# Side-chain replacements in a nanobody against a UPF0033 domain

The starting design was a 125-residue nanobody (VHH) modelled against a UPF0033 domain-containing protein from the Terrabacteria group.

Target sequence: MTTVDAKGYSCPEPVIMLRKAMMAKDNEYTVLVDNTASRENVTRYAEHQGYTVSVSEADGVYTLICRK

Starting nanobody: QVQLVESGGGVVQTGDSLMLSCTVSGHTLSIFPRGWFRQTPRKQREFVAAIDVETGSTIYGNSVKGRFTVSRDNAKNMVYLRMNSLKPEDTAVYFCAVALGPGISLSDERDVLYWGQGTQVTVSS

Co-folded model of the target and the binder:
């Protein structure tokens, strides 16, 4: 399991960070973002890559669990 | 600020050809797929064509397949739309779009990260 901590970044940086992690071709990634635009973009990107995304939120931080 | 720069629009006659170009500012977005959409006053925005700048893979909307060609020049960070056999119904504002991430097959406007300002193409009969 790989965690991508993208808090503090705005689009397109969280997607780029996740893409770099996905080069390892794991079946699960956790992505942390702190804005709704990044949440939506990372979710759509992960879905295009074949992952199912579960989202939870606490204190303005979204945790996206991307799983194949 | 991200900027998509379109050029090449204008007024042409039915049957003419025209080439549009698009570049995106910044290195971060240079590997993201780019595409073309168009908007007329009477219709929803329509997908025209897109290219994956890393692989060269292309997709076309049905109304333009066989007439339009999308291509790339990665050294110049440019994507082109060559429009052949233009018809009056091709009259529209053409928008360059960048996909929300690398490797996206860009055909749905929901997958667009940024839009250009648009360039007018007018095809006279």
């Amino acid at each position: 399991m790989t965690t991508v901590d993208a808090k503090g970044y705005s689009c397109p940086e969280p997607v780029i960070m996740l893409r770099k992690a996905m080069m390892a071709k794991d079946n699960e990634y956790t992505v942390l973002v702190d804005n709704t635009a990044s949440r939506e973009n990372v979710t759509r990107y992960a879905e295009h890559q074949g992952y199912t995304v579960s989202v939870s939120e606490a204190d303005g931080v979204y945790t996206l669990i991307c799983r194949k | 600020q991200v900027q998509l720069v379109e050029s090449g629009g204008g007024v042409v006659q039915t049957g003419d050809s025209l080439m549009l170009s698009c570049t995106v500012s910044g290195h971060t977005l240079s590997i993201f797929p780019r595409g073309w959409f168009r908007q007329t006053p009477r219709k929803q925005r329509e997908f025209v064509a897109a290219i994956d700048v890393e692989t060269g893979s292309t997709i076309y909307g049905n109304s333009v397949k066989g007439r339009f060609t999308v291509s790339r020049d990665n050294a110049k960070n440019m994507v082109y739309l060559r429009m052949n056999s233009l018809k009056p119904e091709d009259t529209a504002v053409y928008f360059c779009a960048v996909a929300l991430g690398p490797g996206i097959s860009l055909s749905d406007e929901r997958d667009v990260l940024y839009w250009g300002q648009g360039t007018q193409v007018t095809v006279s009969s």

Numbering is sequential along each chain, without an antibody scheme. In CDR1, T28, L29 and F32 rested on target P12, with T28 and F32 also reaching I16. CDR2 residue E54 formed a salt bridge with target R19. From CDR3, L100, P102, I104, R110 and D111 together engaged target R19, R44, Y45 and H48, all in helices.

All structures and outcomes here were computed, and no affinity was measured. Each variant was compared with the template, the best design up to that point. Replacements always refer to the nanobody.

## 1. F32Y/L100I

F32 lay against target P12 and I16, and L100 against R44 and Y45. The variant was a poorer predicted binder. It had no reliable pose; either the added hydroxyl or the altered branching may have disturbed nonpolar packing.

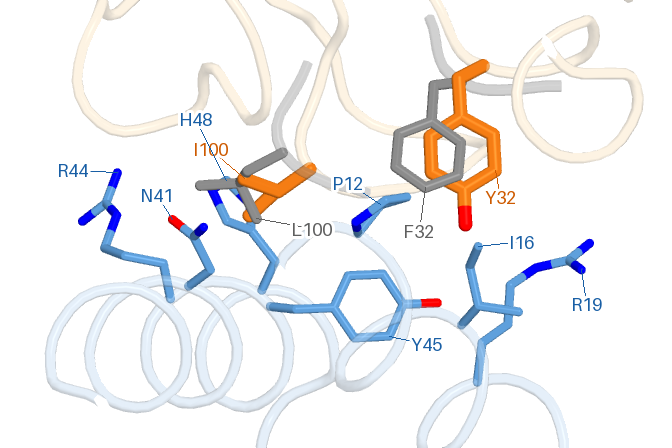
F32Y and L100I near target P12, I16, R44 and Y45, with old side chains gray, new ones orange and target residues blue. Each close-up shows one of several predicted models, with close polar atoms joined by dashes; the text goes by what most predictions agree on, which may be fewer bonds.

## 2. F32Y/L113I

The same F32 replacement was paired with one at CDR3 residue L113, which grazed target C11, P12 and N41. A predicted loss followed, again without a dependable pose. Suspicion fell on the shared tyrosine, although it was never tested alone.

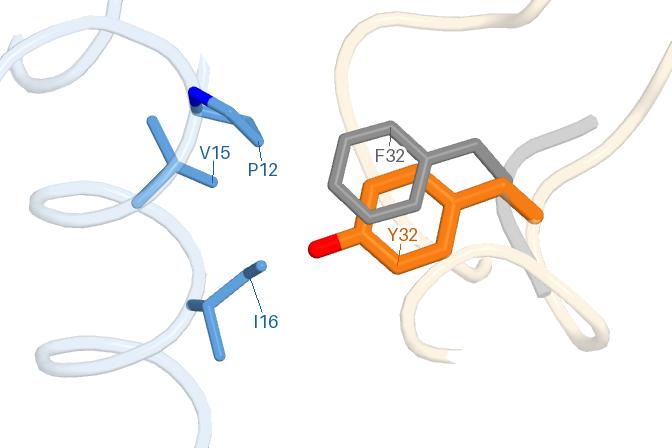
F32Y beside target P12, V15 and I16.

## 3. T28K/L113V

T28 contacted target P12 and I16, while L113 sat at the interface margin. This pair gave a predicted gain and became the template. K28 formed a salt bridge with target E13, and V113 and its neighbour Y114 settled against C11. Charge pairing plausibly helped, but so might the repacking.

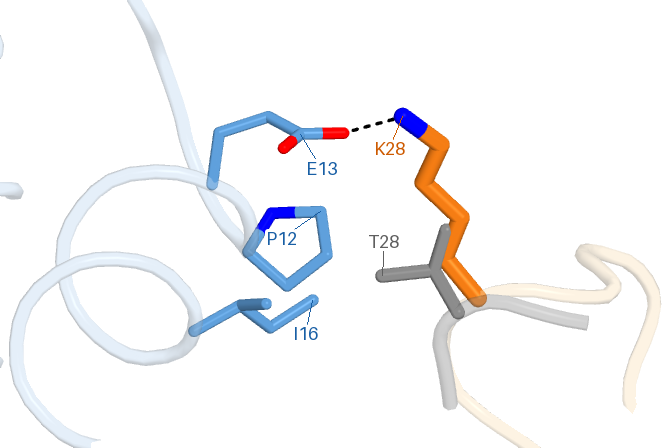
T28K with target P12, E13 and I16.

## 4. G101V/P102D

In CDR3, G101 skimmed target V15 and Y45, and P102 leaned on R19. The result was a poorer predicted binder. V101 reached target H48, and D102 gained a salt bridge to R19 and a hydrogen bond to Y45. However, L100 shifted from R44 and Y45 to P12, which F32 left. That rearrangement may have outweighed the new bonds.

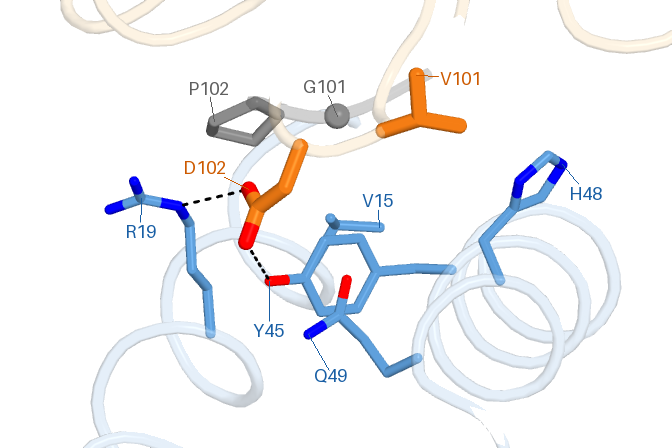
G101V and P102D near target V15, R19, Y45 and H48.

## 5. H27P/S105P

Neither H27 in CDR1 nor S105 in CDR3 touched the target consistently. The double proline variant was a better predicted binder and was carried forward. P27 only brushed target P12, and P105 brushed H48, too little to explain the gain. Proline restricts the backbone and may have steadied either loop.

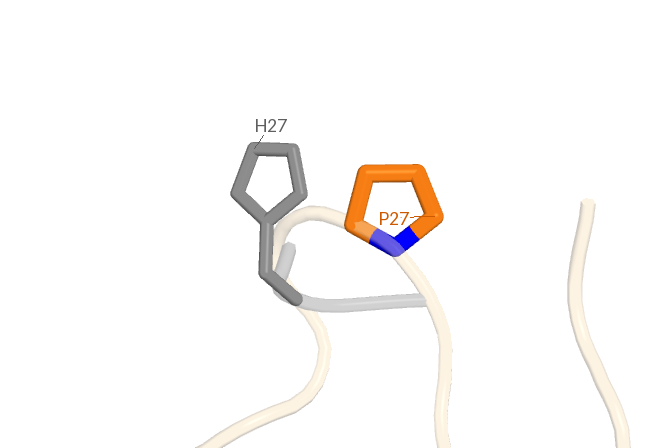
H27P, with no target residue near enough to draw.

## 6. K28R/L100M

K28 paired with target E13 and touched I16; L100 rested on R44 and Y45. The predicted loss was large. R28 kept the salt bridge without touching I16, and M100 added N41 to the leucine's contacts. These modest differences did not account for the outcome.

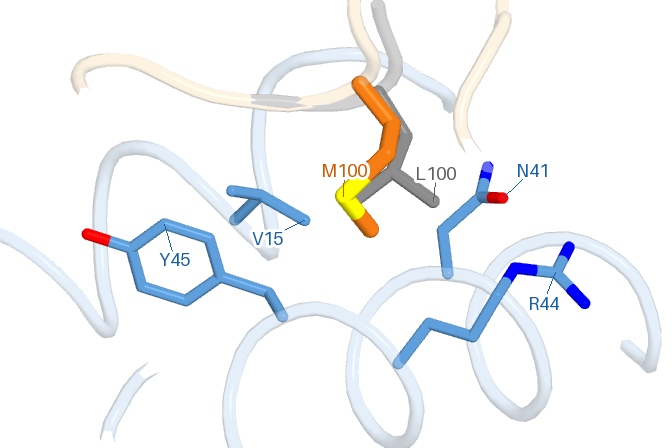
L100M among target V15, N41, R44 and Y45.

## 7. F32R/D111E

F32 covered target P12 and I16. D111 now formed a salt bridge with R44, besides packing and hydrogen bonding with H48. Replacing both made a much poorer predicted binder, with no trustworthy pose. Arginine probably suited the nonpolar patch badly, and the longer glutamate may have misplaced the carboxylate.

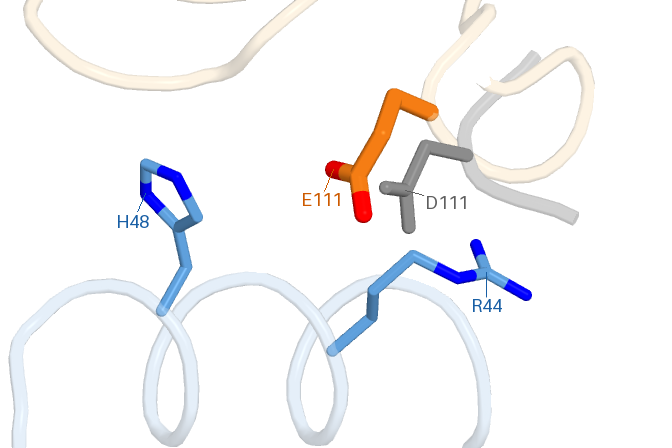
D111E beside target R44 and H48.

## 8. P27L/L100F

P27 lightly touched target P12, and L100 lay on R44 and Y45. A large predicted loss resulted, and the complex could not be modelled confidently. Greater CDR1 flexibility or an ill-fitting aromatic ring could have been responsible.

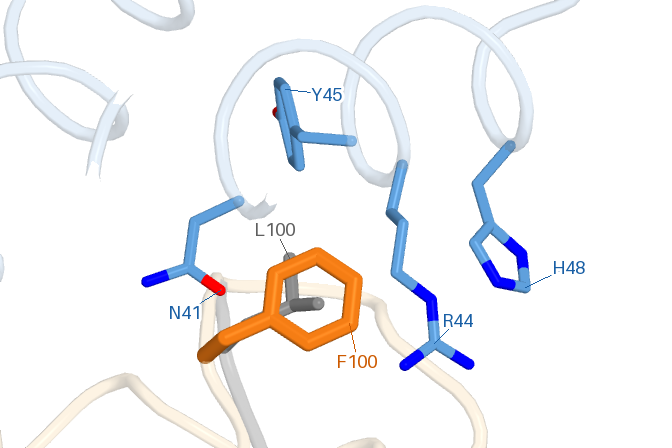
L100F near target N41, R44, Y45 and H48.

## 9. P27I/P102D

Two prolines were exchanged, P27 at the edge of target P12 and P102 against R19. This variant was a far poorer predicted binder and lacked a reliable pose. Both loops may have loosened, and aspartate had again brought no net benefit despite the nearby arginine.

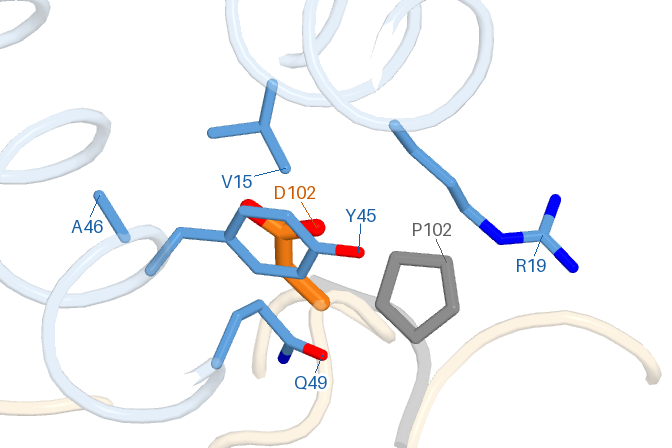
P102D, overlaid on the template's pose, near target R19 and Y45.

## 10. P27G/F32I

P27 bordered target P12, while F32 spanned P12 and I16. The pair produced a large predicted loss. No convincing pose emerged; glycine may have freed the backbone, or the β-branched isoleucine may have fitted poorly.

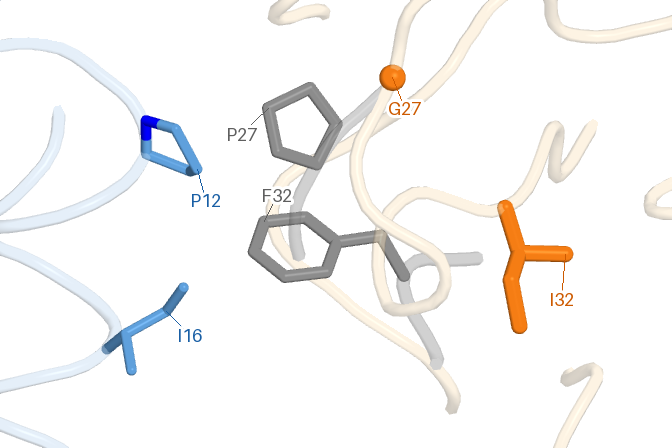
P27G and F32I, overlaid on the template's pose, with target P12 and I16.

## 11. F32L/V113L

F32 sat on target P12 and I16, and V113, here returned to its original leucine, on C11. The variant was a much better predicted binder and became the template. L32 kept only P12, while L113 contacted both C11 and P12. Nanobody K28 also reached P12 and I31 took up I16, although Y114 eased away from C11. Closer packing around the target proline was a likely cause, but neither leucine could be credited separately.

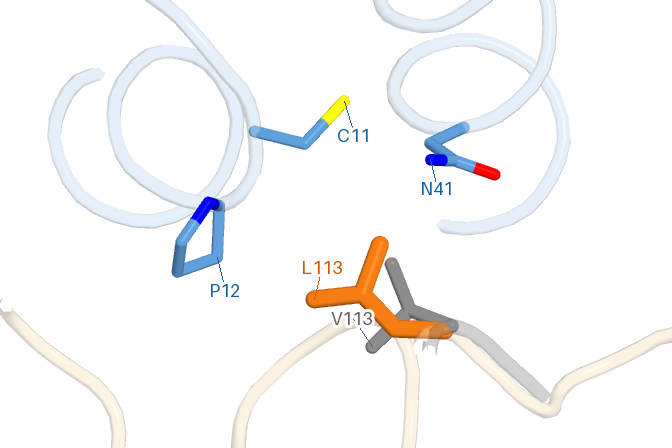
V113L with target C11, P12 and N41.

## 12. R110L/D111V

R110 lay close to the like-charged target R44, whereas D111 bonded to both R44 and H48. The outcome was a large predicted loss. V111 retained only packing on H48, and L113 left C11. Backbone hydrogen bonds appeared from L110 and V112 to R44 and from P102 to R19. Neither these nor relief of the repulsion seemed to compensate for losing the aspartate's bonds.

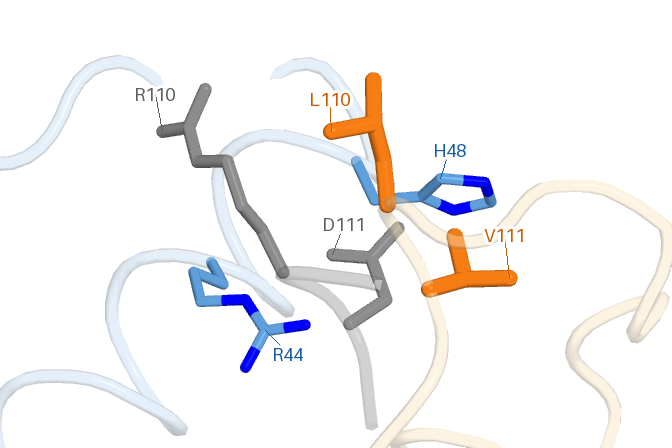
R110L and D111V beside target R44 and H48.

## 13. K28T/I104T

K28 contacted target P12 and E13, and I104 rested on Y45 and H48. With threonine at both positions, the design was a much poorer predicted binder. Its pose was uncertain, possibly because a favorable charge and nonpolar surface were removed together.

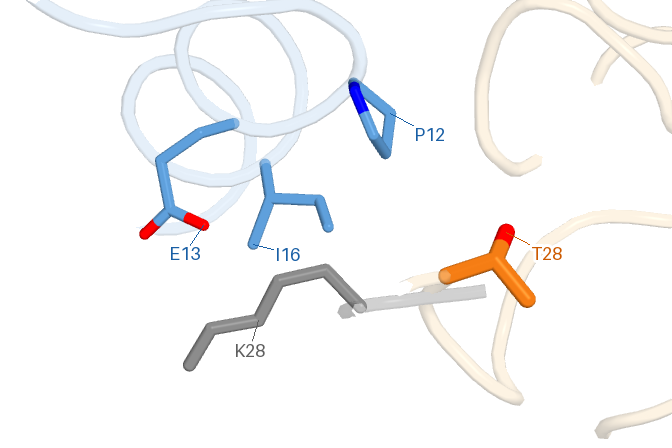
K28T, overlaid on the template's pose, near target P12, E13 and I16.

## 14. I104V/L113I

I104 lay against target Y45 and H48, and L113 against C11 and P12. These conservative replacements gave a predicted loss. V104 kept both partners, but I113 held only P12, while Y114 gained a hydrogen bond to the C11 backbone. The smaller valine or the isoleucine's different shape may have loosened the fit.

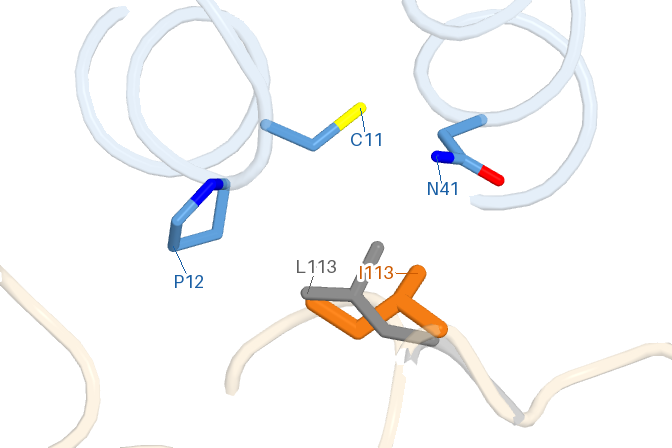
L113I with target C11, P12 and N41.

## 15. E54R/R110W

E54 formed the salt bridge to target R19, and R110 sat near R44. A far poorer predicted binder resulted, with no dependable pose. Charge reversal probably set R54 against R19, though the bulky tryptophan could also have interfered.

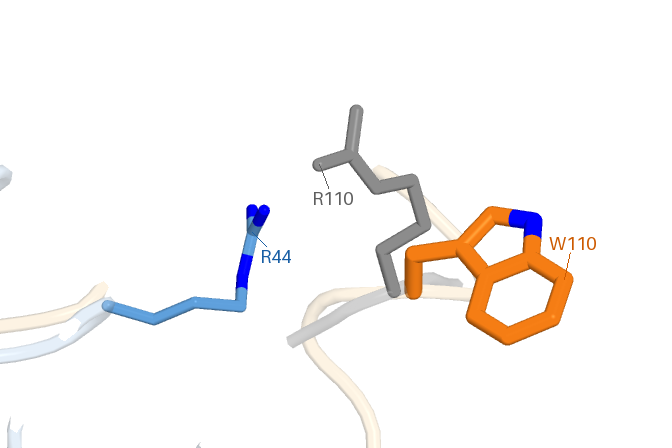
R110W, overlaid on the template's pose, beside target R44.

## 16. L32V/Y114E

L32 rested on target P12, and Y114 made a glancing contact with C11. The predicted loss was large, and the binding position was left unresolved. Valine may have been too short, or the new glutamate unwelcome near target E13.

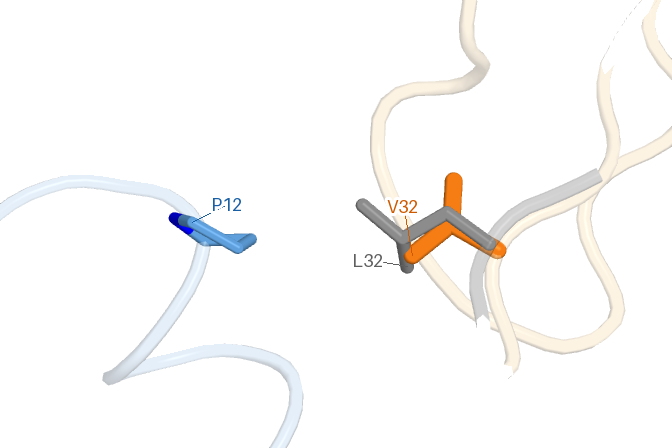
L32V, overlaid on the template's pose, with target P12.

## 17. P27V/D111Y

P27 brushed target P12, while D111 bridged R44 and H48. This variant was a much poorer predicted binder. V27 made no persistent contact, and Y111 touched H48 without the salt bridge or hydrogen bond. R110 no longer approached R44. Loss of the aspartate's bonds or the proline's rigidity could explain the result.

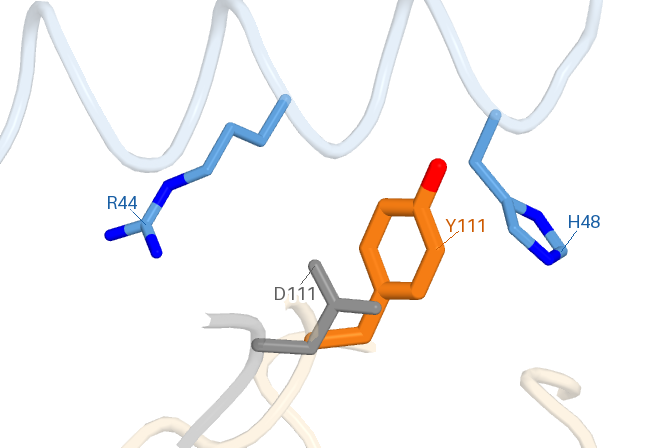
D111Y near target R44 and H48.

## 18. E54G/L100F

E54 paired with target R19, and L100 now contacted N41, R44 and Y45. Their replacement brought a large predicted loss and no credible pose. Glycine could not form the salt bridge, and phenylalanine may again have been too bulky.

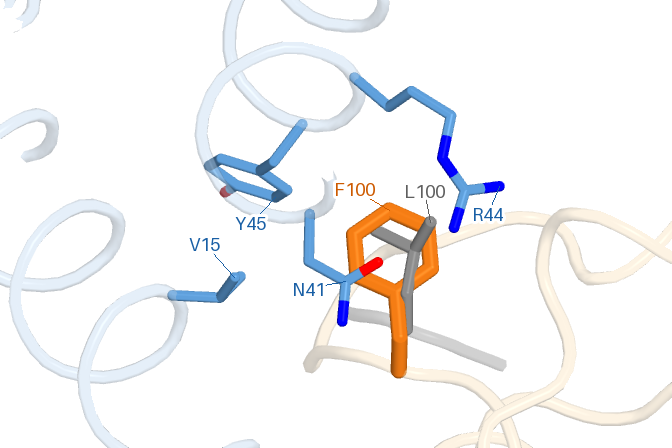
L100F among target V15, N41, R44 and Y45.

## 19. I104K/R110N

I104 lay on target Y45 and H48, with R110 close to R44. The variant was a far poorer predicted binder and could not be placed reliably. Lysine may have spoiled the packing against the two rings, and removing the like charge brought no rescue.

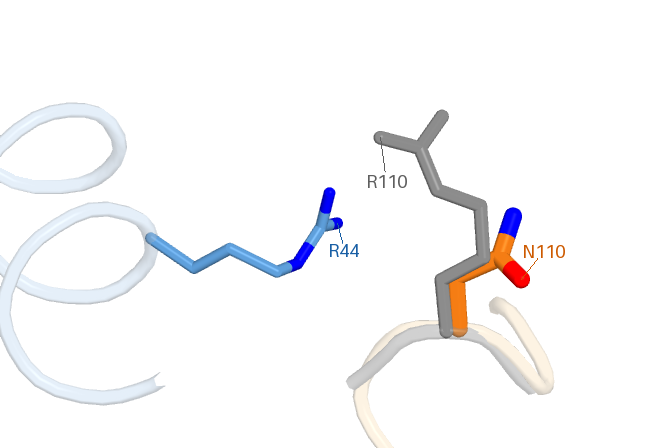
R110N, overlaid on the template's pose, beside target R44.

## Final design and target preferences

The best design was variant 11, carrying H27P/T28K/F32L/S105P relative to the start. It was a far better predicted binder than the starting nanobody, with a confidently modelled interface.

Final nanobody: QVQLVESGGGVVQTGDSLMLSCTVSGPKLSILPRGWFRQTPRKQREFVAAIDVETGSTIYGNSVKGRFTVSRDNAKNMVYLRMNSLKPEDTAVYFCAVALGPGIPLSDERDVLYWGQGTQVTVSS

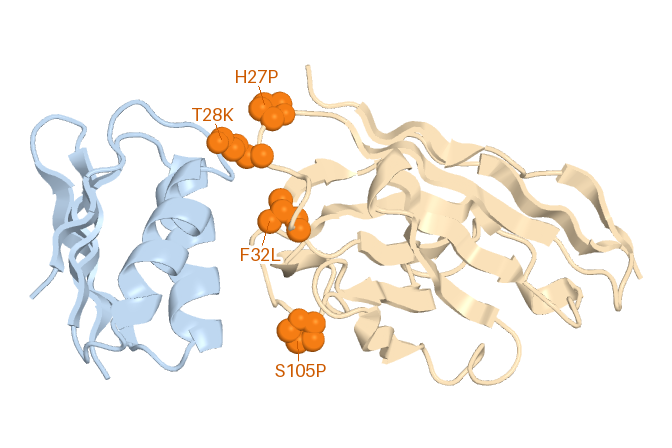
The final complex, with the target pale blue, the nanobody pale orange and side chains differing from the start as orange spheres.

Because replacements came in pairs, individual preferences remained inferences. The predictions favored aliphatic packing around target C11, P12 and I16, supplied by nanobody L29, I31, L32 and L113. On the target helix bearing N41, R44, Y45 and H48, they favored L100 and I104, whose size and shape appeared to matter.

They also favored complementary charges: K28 near target E13, E54 against R19, and D111 between R44 and H48. Prolines at nanobody positions 27, 102 and 105 may have held the loops in suitable shapes.

The predictions argued against polar or β-branched residues at position 32, other side chains at 100 or 104, and removal of either acidic anchor or of P27 or P102. Even R110, despite its like-charged neighbour, was never replaced with a predicted gain. New polar bonds appeared to offer little when established contacts were lost.